# Editing a minibinder against a DSP-PTPase phosphatase

The target is a DSP-PTPase phosphatase fused to NAD+ Kinase domain-containing protein from Betaproteobacteria; the sequence here may represent one domain. Its binding site consists mostly of loops, with a few helical residues, and mixes aromatic and charged side chains.

Target sequence: MIDPALSGIYKIRAIDESLCTSGQPTVAQLQEIAAAGFKAVINLALHDDPRYSLPDEAGTVRSLGMGYVHIPVQFSAPTKNDLAEFFAAMKAHEGQEVWVHCAANIRVSVFLGLYRIIEQRWERDVAFAQLSEVWEPDQVWSAFIESALESPNG

Starting minibinder, 63 residues: QELTENDKEIFQPFKFKVRKDPGGEVAKFAGLPKNASDAEMEAAFKKLIDDEKLFDKLMELLQ

The predicted pose of the binder on its target:
Amino acid sequence: MIDPALSGIYKIRAIDESLCTSGQPTVAQLQEIAAAGFKAVINLALHDDPRYSLPDEAGTVRSLGMGYVHIPVQFSAPTKNDLAEFFAAMKAHEGQEVWVHCAANIRVSVFLGLYRIIEQRWERDVAFAQLSEVWEPDQVWSAFIESALESPNG
Amino acid sequence: QELTENDKEIFQPFKFKVRKDPGGEVAKFAGLPKNASDAEMEAAFKKLIDDEKLFDKLMELLQ
């Protein structure tokens, strides 16, 4: 069950005791994330659109005592290097409470699903079950997923 | 104006709800039939995100 203080974060998903995903939090919501004990924020969105991003998210997150990892994934052109950076960030924070977000939890849901399949040996339909409720991947993302699953390291 | 990369991420659940949402509220809000083409959906989406009040309502409907 999601902490009531966090439940209003856009497109929030509580994945397990150490991992939550979402769309873009506000500054106030990042304060609540820190207060809940999260140690790092991983952001897969671009920072260049004020409708979807904070003026200085890195500064905000770090001032709250959390680590900040920014992996700007182009929605129209995700790369295996983006995915490799995400896997490295997840492994570096293993055993810690980690928050992962983008604008609307689509880029994150795909990247996390791939992490679960490739690194944690999940069945594909289980790994993508929540994503399938809100999106059928387009040609770009379908090709990216298939490519990643055929050659996980590049 | 062209869609930003974050706009493109939001556009995906918008298209999904236009086509799949049982209540049809997103399609009605956008002025679209459920069988709208991708081009028709993109044109409507661009108008919605260009207006602050329409954008706020759209984000609420996509929640």

All structures and effects described here come from computation rather than experiment. Each mutant is made from, and compared with, the working design, meaning the best design up to that point.

## The first helix and the target loops

What does E5Y+F16L do? Binder E5 lies against target L46 and Q74 and hydrogen-bonds to S76 and the F75 backbone, while binder F16 covers target E133 through E136.

Prediction: The pair is predicted to destabilize the complex severely, leaving no reliable bound model. Lost hydrogen bonds, reduced aromatic packing or both could be responsible.

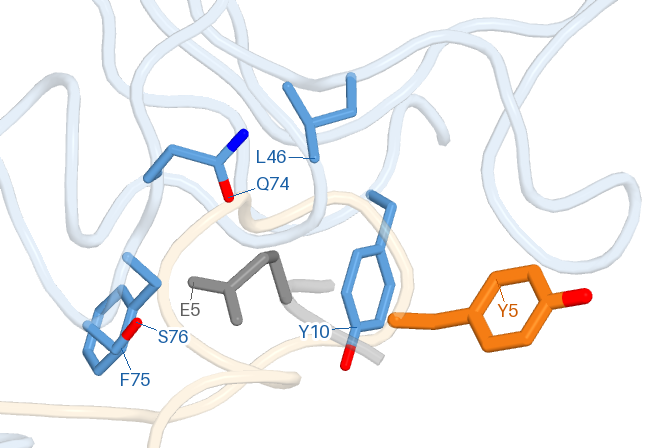
E5Y near target L46, Q74, F75 and S76, with the old side chain gray, the new one orange and target residues blue. The close-ups each come from a single predicted structure, whose polar contacts are dashed; the discussion ignores those that don't recur across predictions.

How does E9L+F55V fare? Binder E9 hydrogen-bonds to the backbone of target A103, A104, I106 and R107 and forms a salt bridge with R107. Binder F55 rests on target Y52.

Prediction: The predicted effect is strongly negative, and the binder's placement becomes uncertain. Leucine cannot reproduce glutamate's polar bonds, although the smaller valine may also contribute.

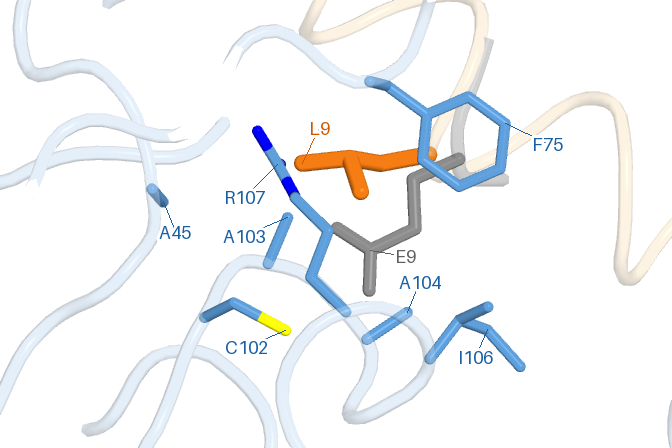
E9L beside target F75, A103, A104 and R107.

What happens with D7G? Binder D7 sits near the like-charged target D49, forms a salt bridge with R51, and both touches and hydrogen-bonds to Y52.

Prediction: This edit is predicted to impair binding greatly, with no dependable pose. Glycine removes the side-chain contacts and may loosen the helix, apparently outweighing any relief from repulsion.

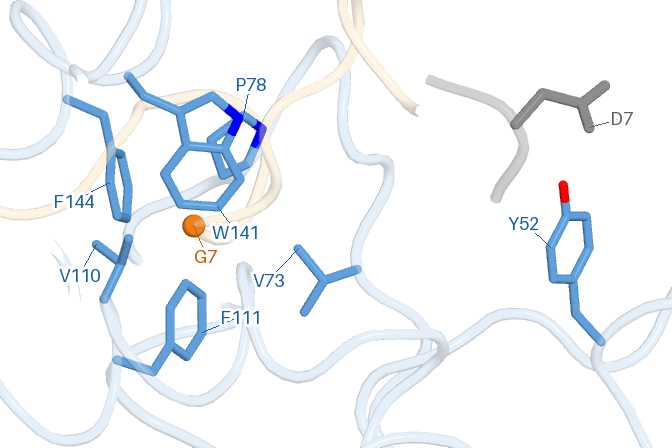
D7G with target residues including Y52, V73 and P78.

What about N6D+D38P? Binder N6 touches target Y52 and A103 and hydrogen-bonds to R107 and the L46 backbone. Binder D38, in the third helix, has no consistent target contact.

Prediction: The pair is predicted to stabilize the complex and becomes the working design. Binder D6 keeps the packing and forms a salt bridge with target R107, though it loses the L46 bond and lies near acidic D48. Binder P38 has no lasting contact, so charge pairing is the likelier explanation, but neither edit is tested alone.

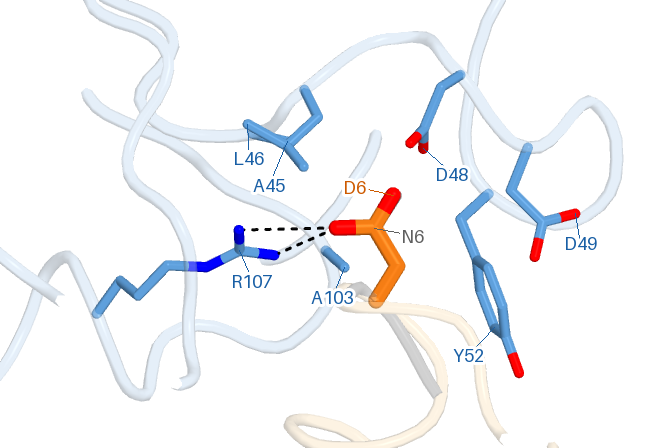
N6D among target L46, D48, Y52, A103 and R107.

## The pocket beside target R107 and its flanks

How does E9Y affect the complex? Binder E9 fits against target F75, A104 and I106, bonding to the pocket's backbone and pairing with R107.

Prediction: Tyrosine is predicted to destabilize the complex sharply, and no convincing arrangement emerges. This lone edit suggests that the pocket needs a carboxylate, which can accept backbone hydrogen bonds and balance arginine's charge as a bulky, neutral ring cannot.

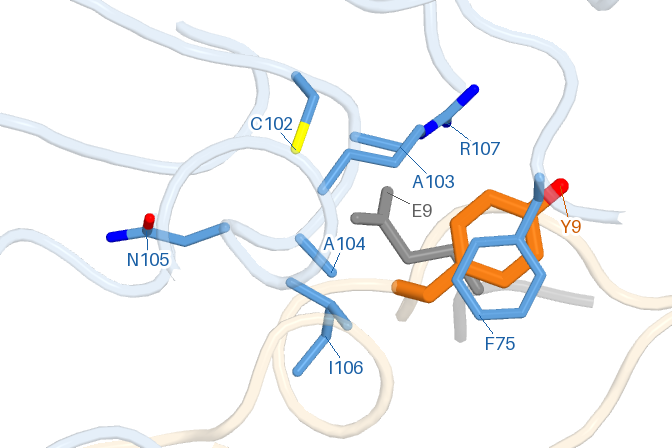
E9Y beside target F75 and C102 through R107.

What does E9F+I49P do? Binder E9 occupies the pocket at target R107, while binder I49, in the third helix, only grazes target R51.

Prediction: The predicted effect is very negative, with no trustworthy pose. Phenylalanine lacks glutamate's charge and hydrogen bonding, and proline may also distort its helix.

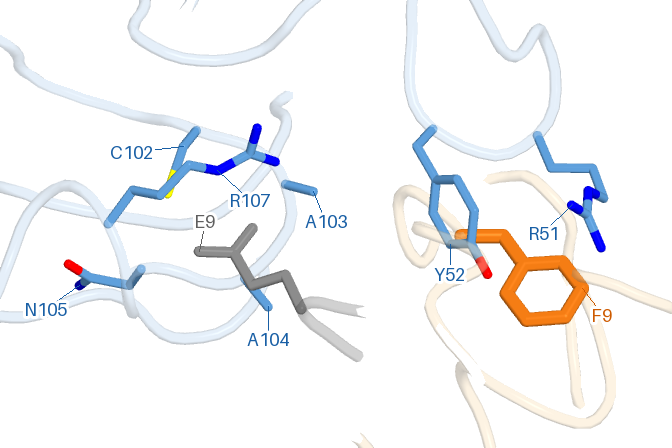
E9F with target C102, A103, A104 and R107.

What follows from E9K+F16I? Binder E9 pairs with target R107, and binder F16 lies across target E133, V134 and W135.

Prediction: This mutant is predicted to impair binding severely and cannot be placed reliably. Lysine would bring positive charge toward arginine, a plausible penalty that cannot be separated from the loss of the ring.

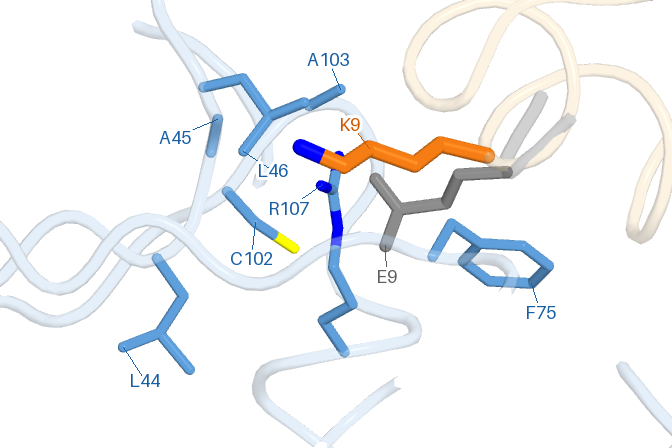
E9K near target L46, F75, A103 and R107.

## The patches at target Y10, R51 and Y52

How does K8M+F55V+M59I fare? Binder K8 leans on target F75. In the fourth helix, binder F55 meets target R51 and Y52, and binder M59 meets target Y10.

Prediction: Together the edits are predicted to destabilize the complex greatly, leaving its geometry unresolved. Valine and isoleucine branch near the backbone and may not reach these surfaces, but no single edit can be blamed.

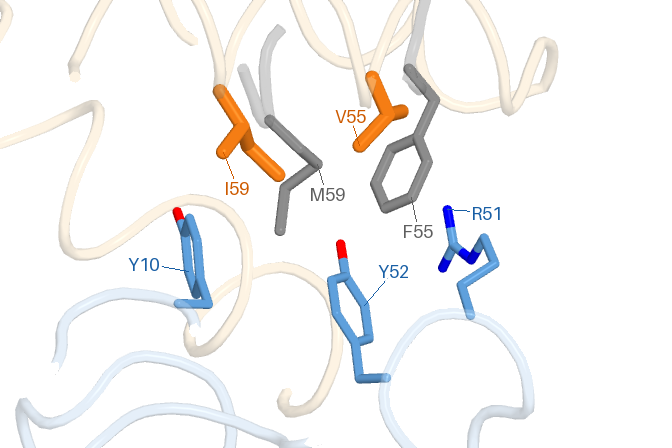
F55V+M59I with target Y10, R51 and Y52.

What happens with T4S+I49R+F55L? Binder T4, in the opening loop, hydrogen-bonds to target D49. Binder I49 brushes target R51, and binder F55 rests against target R51 and Y52.

Prediction: On this working design the predicted effect is strongly negative. No reliable bound model results, and the earlier contacts do not identify the cause.

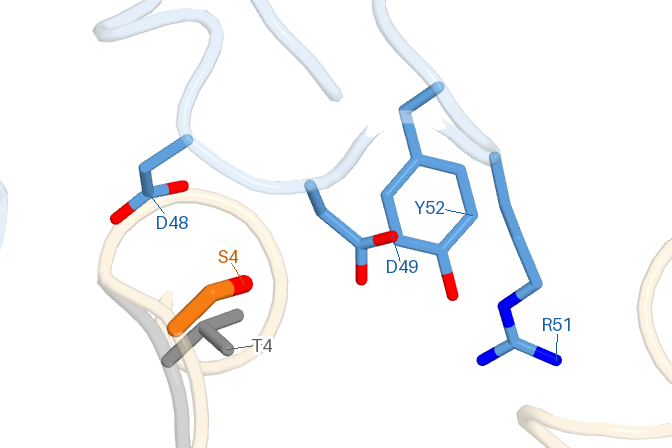
T4S near target D48, D49, R51 and Y52.

What about E9L+I10F+M59D? Binder E9 bonds within the pocket at target R107, binder I10 touches target Y52 and A104, and binder M59 touches target Y10.

Prediction: The combination is predicted to impair binding heavily, with no settled placement. The missing glutamate is a likely cause, though a larger ring at position 10 or a charge at 59 could add to it.

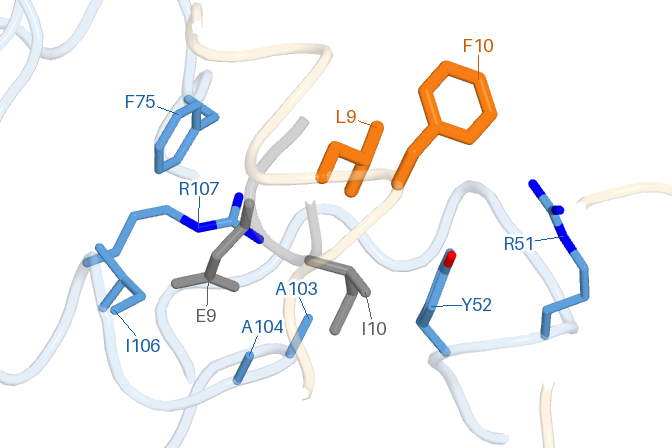
E9L+I10F among target Y52, F75, A104 and R107.

What does I49R do alone? Binder I49 makes only glancing contact with target R51.

Prediction: Here arginine is predicted to destabilize the complex drastically, and the pose becomes uncertain. The slight original contact does not explain so large an effect.

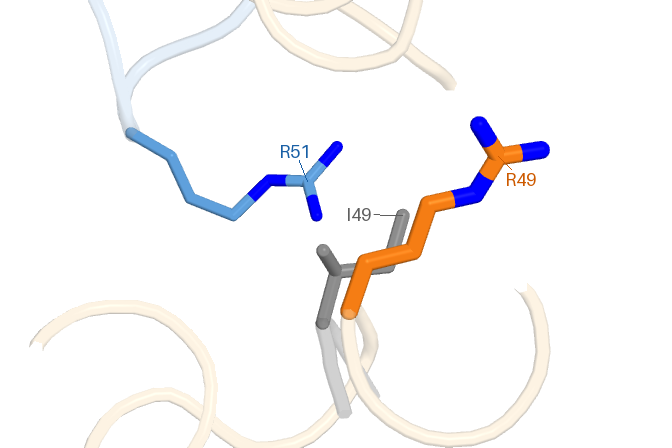
I49R beside target R51.

## The pocket's rim and the stretch around target V134

How does E9R+F16Y+I49V fare? Binder E9 pairs with target R107, binder F16 covers target E133 through W135, and binder I49 skims target R51.

Prediction: A large negative effect is predicted, without a dependable bound structure. Reversing the charge at position 9 probably conflicts with the pocket; the other edits' shares are unknown.

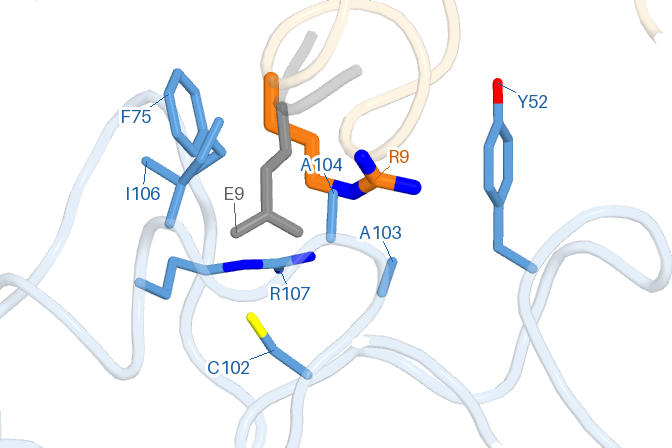
E9R with target F75, A103, I106 and R107.

What follows from T4N+E9Y+L62Y? Binder T4 hydrogen-bonds to target D49, binder E9 fills the pocket, and the backbone of binder L62 bonds to target K11.

Prediction: The mutant is predicted to impair binding greatly and has no clear pose. E9Y has a similar effect alone, so this says little about the other positions.

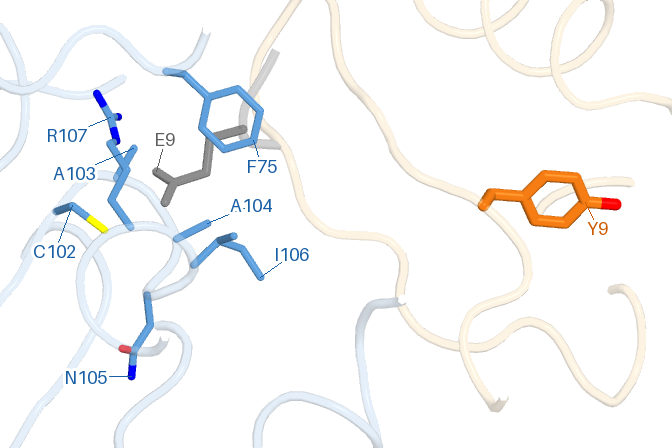
E9Y near target F75, A104, N105 and R107.

What happens with F16H? The ring of binder F16 lies over target E133, V134 and W135.

Prediction: The predicted effect is about neutral, so the working design keeps F16. Binder H16 touches target V134 and hydrogen-bonds to the E133 backbone. Binder E9 gains a bond to the target N105 backbone, and binder I10 reaches target A103. These gains may offset the reduced packing at position 16.

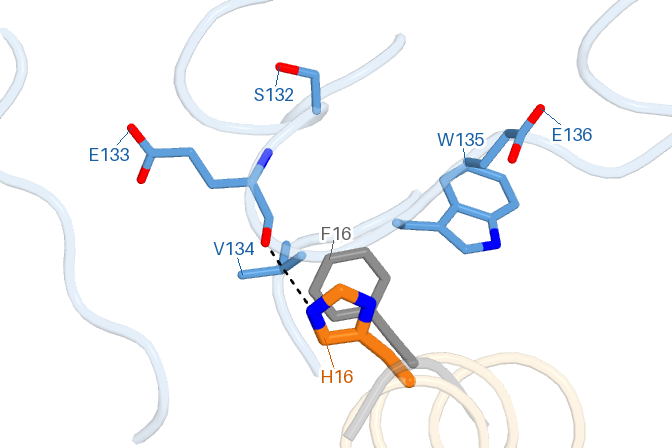
F16H alongside target S132 through E136.

What does P13I do? Binder P13, within the first helix, scarcely reaches target V134.

Prediction: Isoleucine is predicted to improve binding and joins the working design. Binder I13 nestles against target I106. Elsewhere, the binder M59 backbone gains a hydrogen bond to target Y10, while binder I10 loses contact with target A104. The benefit may come from hydrophobic packing, from a more regular helix without proline, or from both.

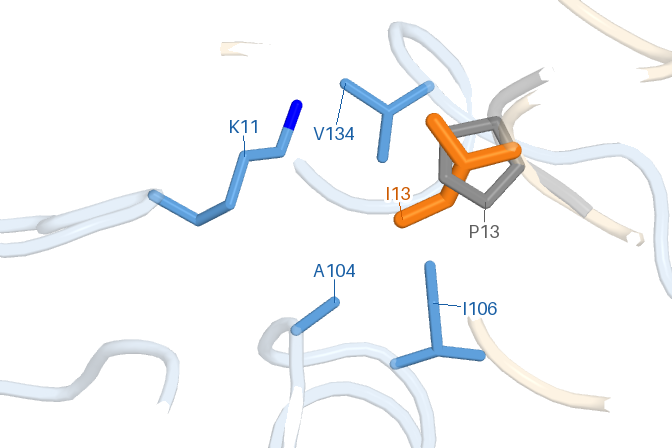
P13I among target K11, A104, I106 and V134.

## The target loop from D49 to Y52

How does D50E+F55L fare? Binder D50 has no persistent target contact, while binder F55 lies against target R51 and Y52.

Prediction: Predicted binding is essentially unchanged, and the pair is not kept. Binder L55 touches the same residues, although binder D7 no longer rests on target Y52. An aromatic ring therefore seems dispensable at position 55 in this design.

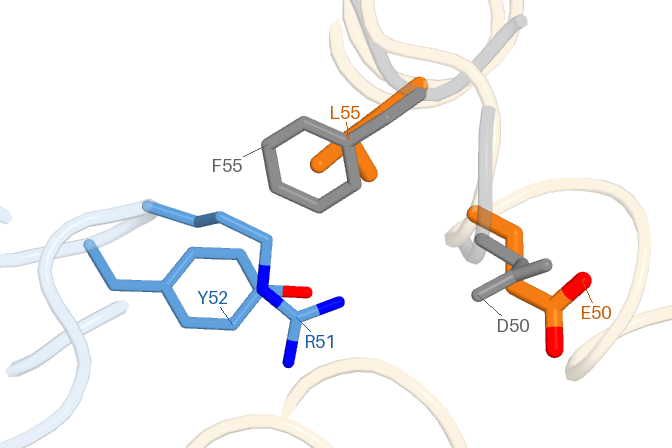
D50E+F55L with target R51 and Y52.

What about T4S alone? Binder T4 now both touches and hydrogen-bonds to target D49.

Prediction: The predicted effect is roughly neutral, and the working design stays as it is. Serine preserves both contacts, while binder Q12 gains packing and a hydrogen bond with target D138. The shared hydroxyl probably matters more here than threonine's methyl group.

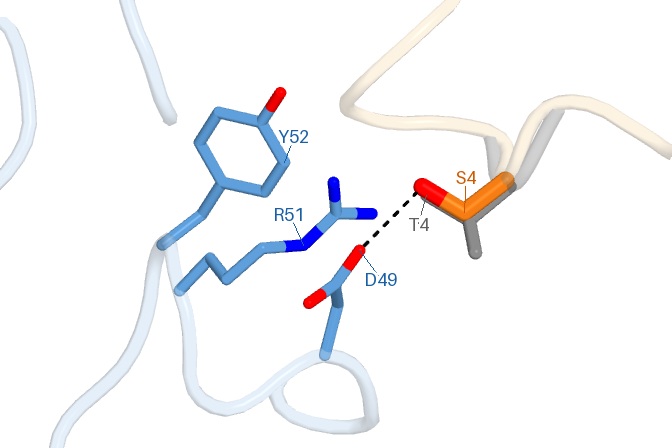
T4S beside target D49, R51 and Y52.

What does T4S+I49R+F55L do on the present working design? Binder T4 bonds to target D49, the binder I49 backbone now hydrogen-bonds to target R51, and binder F55 meets target R51 and Y52.

Prediction: The combination is predicted to stabilize the complex and is carried forward. Binder S4 and L55 retain the earlier contacts, and binder R49 lies against target R51 despite their like charges. Binder D6 gains hydrogen bonds to the backbone of target L46 and H47, and binder I10 touches target A103. The same edits are strongly unfavorable before P13I, so that change may steady the interface enough to accommodate them. The contacts do not fully explain the reversal, and no edit earns sole credit.

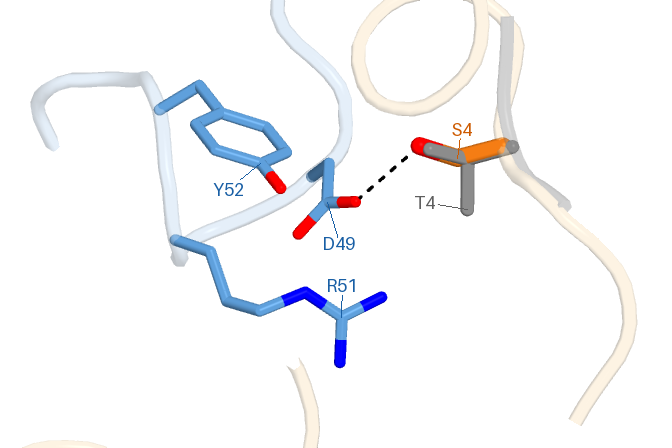
T4S with target D49, R51 and Y52.

## The whole interface

The best design overall carries T4S+N6D+P13I+D38P+I49R+F55L. These edits are predicted to improve binding greatly over the start, and the interface is modelled with confidence.

Final sequence: QELSEDDKEIFQIFKFKVRKDPGGEVAKFAGLPKNASPAEMEAAFKKLRDDEKLLDKLMELLQ

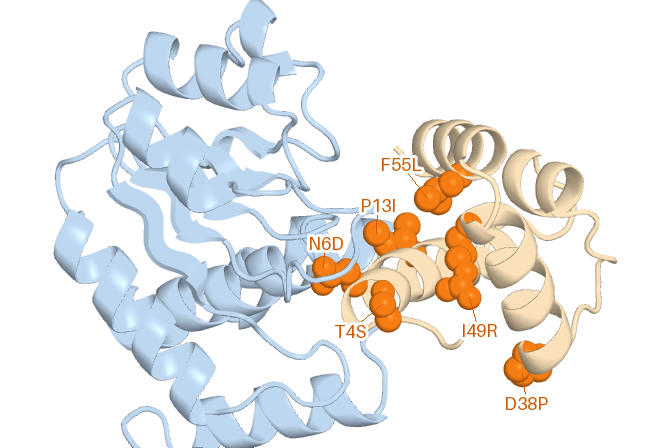
The final complex, with the target pale blue, the binder pale orange and side chains that differ from the start as orange spheres.

The predictions favor a first helix that presents acidic side chains to the target's arginines and exposed backbone. Binder position 9 calls for glutamate in the pocket at target R107, and position 7 for aspartate beside target R51 and Y52. Aspartate at binder position 6 appears to suit target R107 too, though it is tested only alongside D38P. Binder E5 adds hydrogen bonds at target F75 and S76.

Around this polar core, the favored binder has isoleucine at 13 against target I106, phenylalanine or histidine at 16 over target V134, and a small hydroxyl side chain at 4 facing target D49. Hydrophobic binder residues at 10, 55 and 59 cover target Y52 and Y10.

The predictions argue against hydrophobic, aromatic or positive replacements for binder E9, glycine at 7 and keeping proline at 13. Arginine at binder position 49 depends on context and is favored only in the design that also has S4, I13 and L55.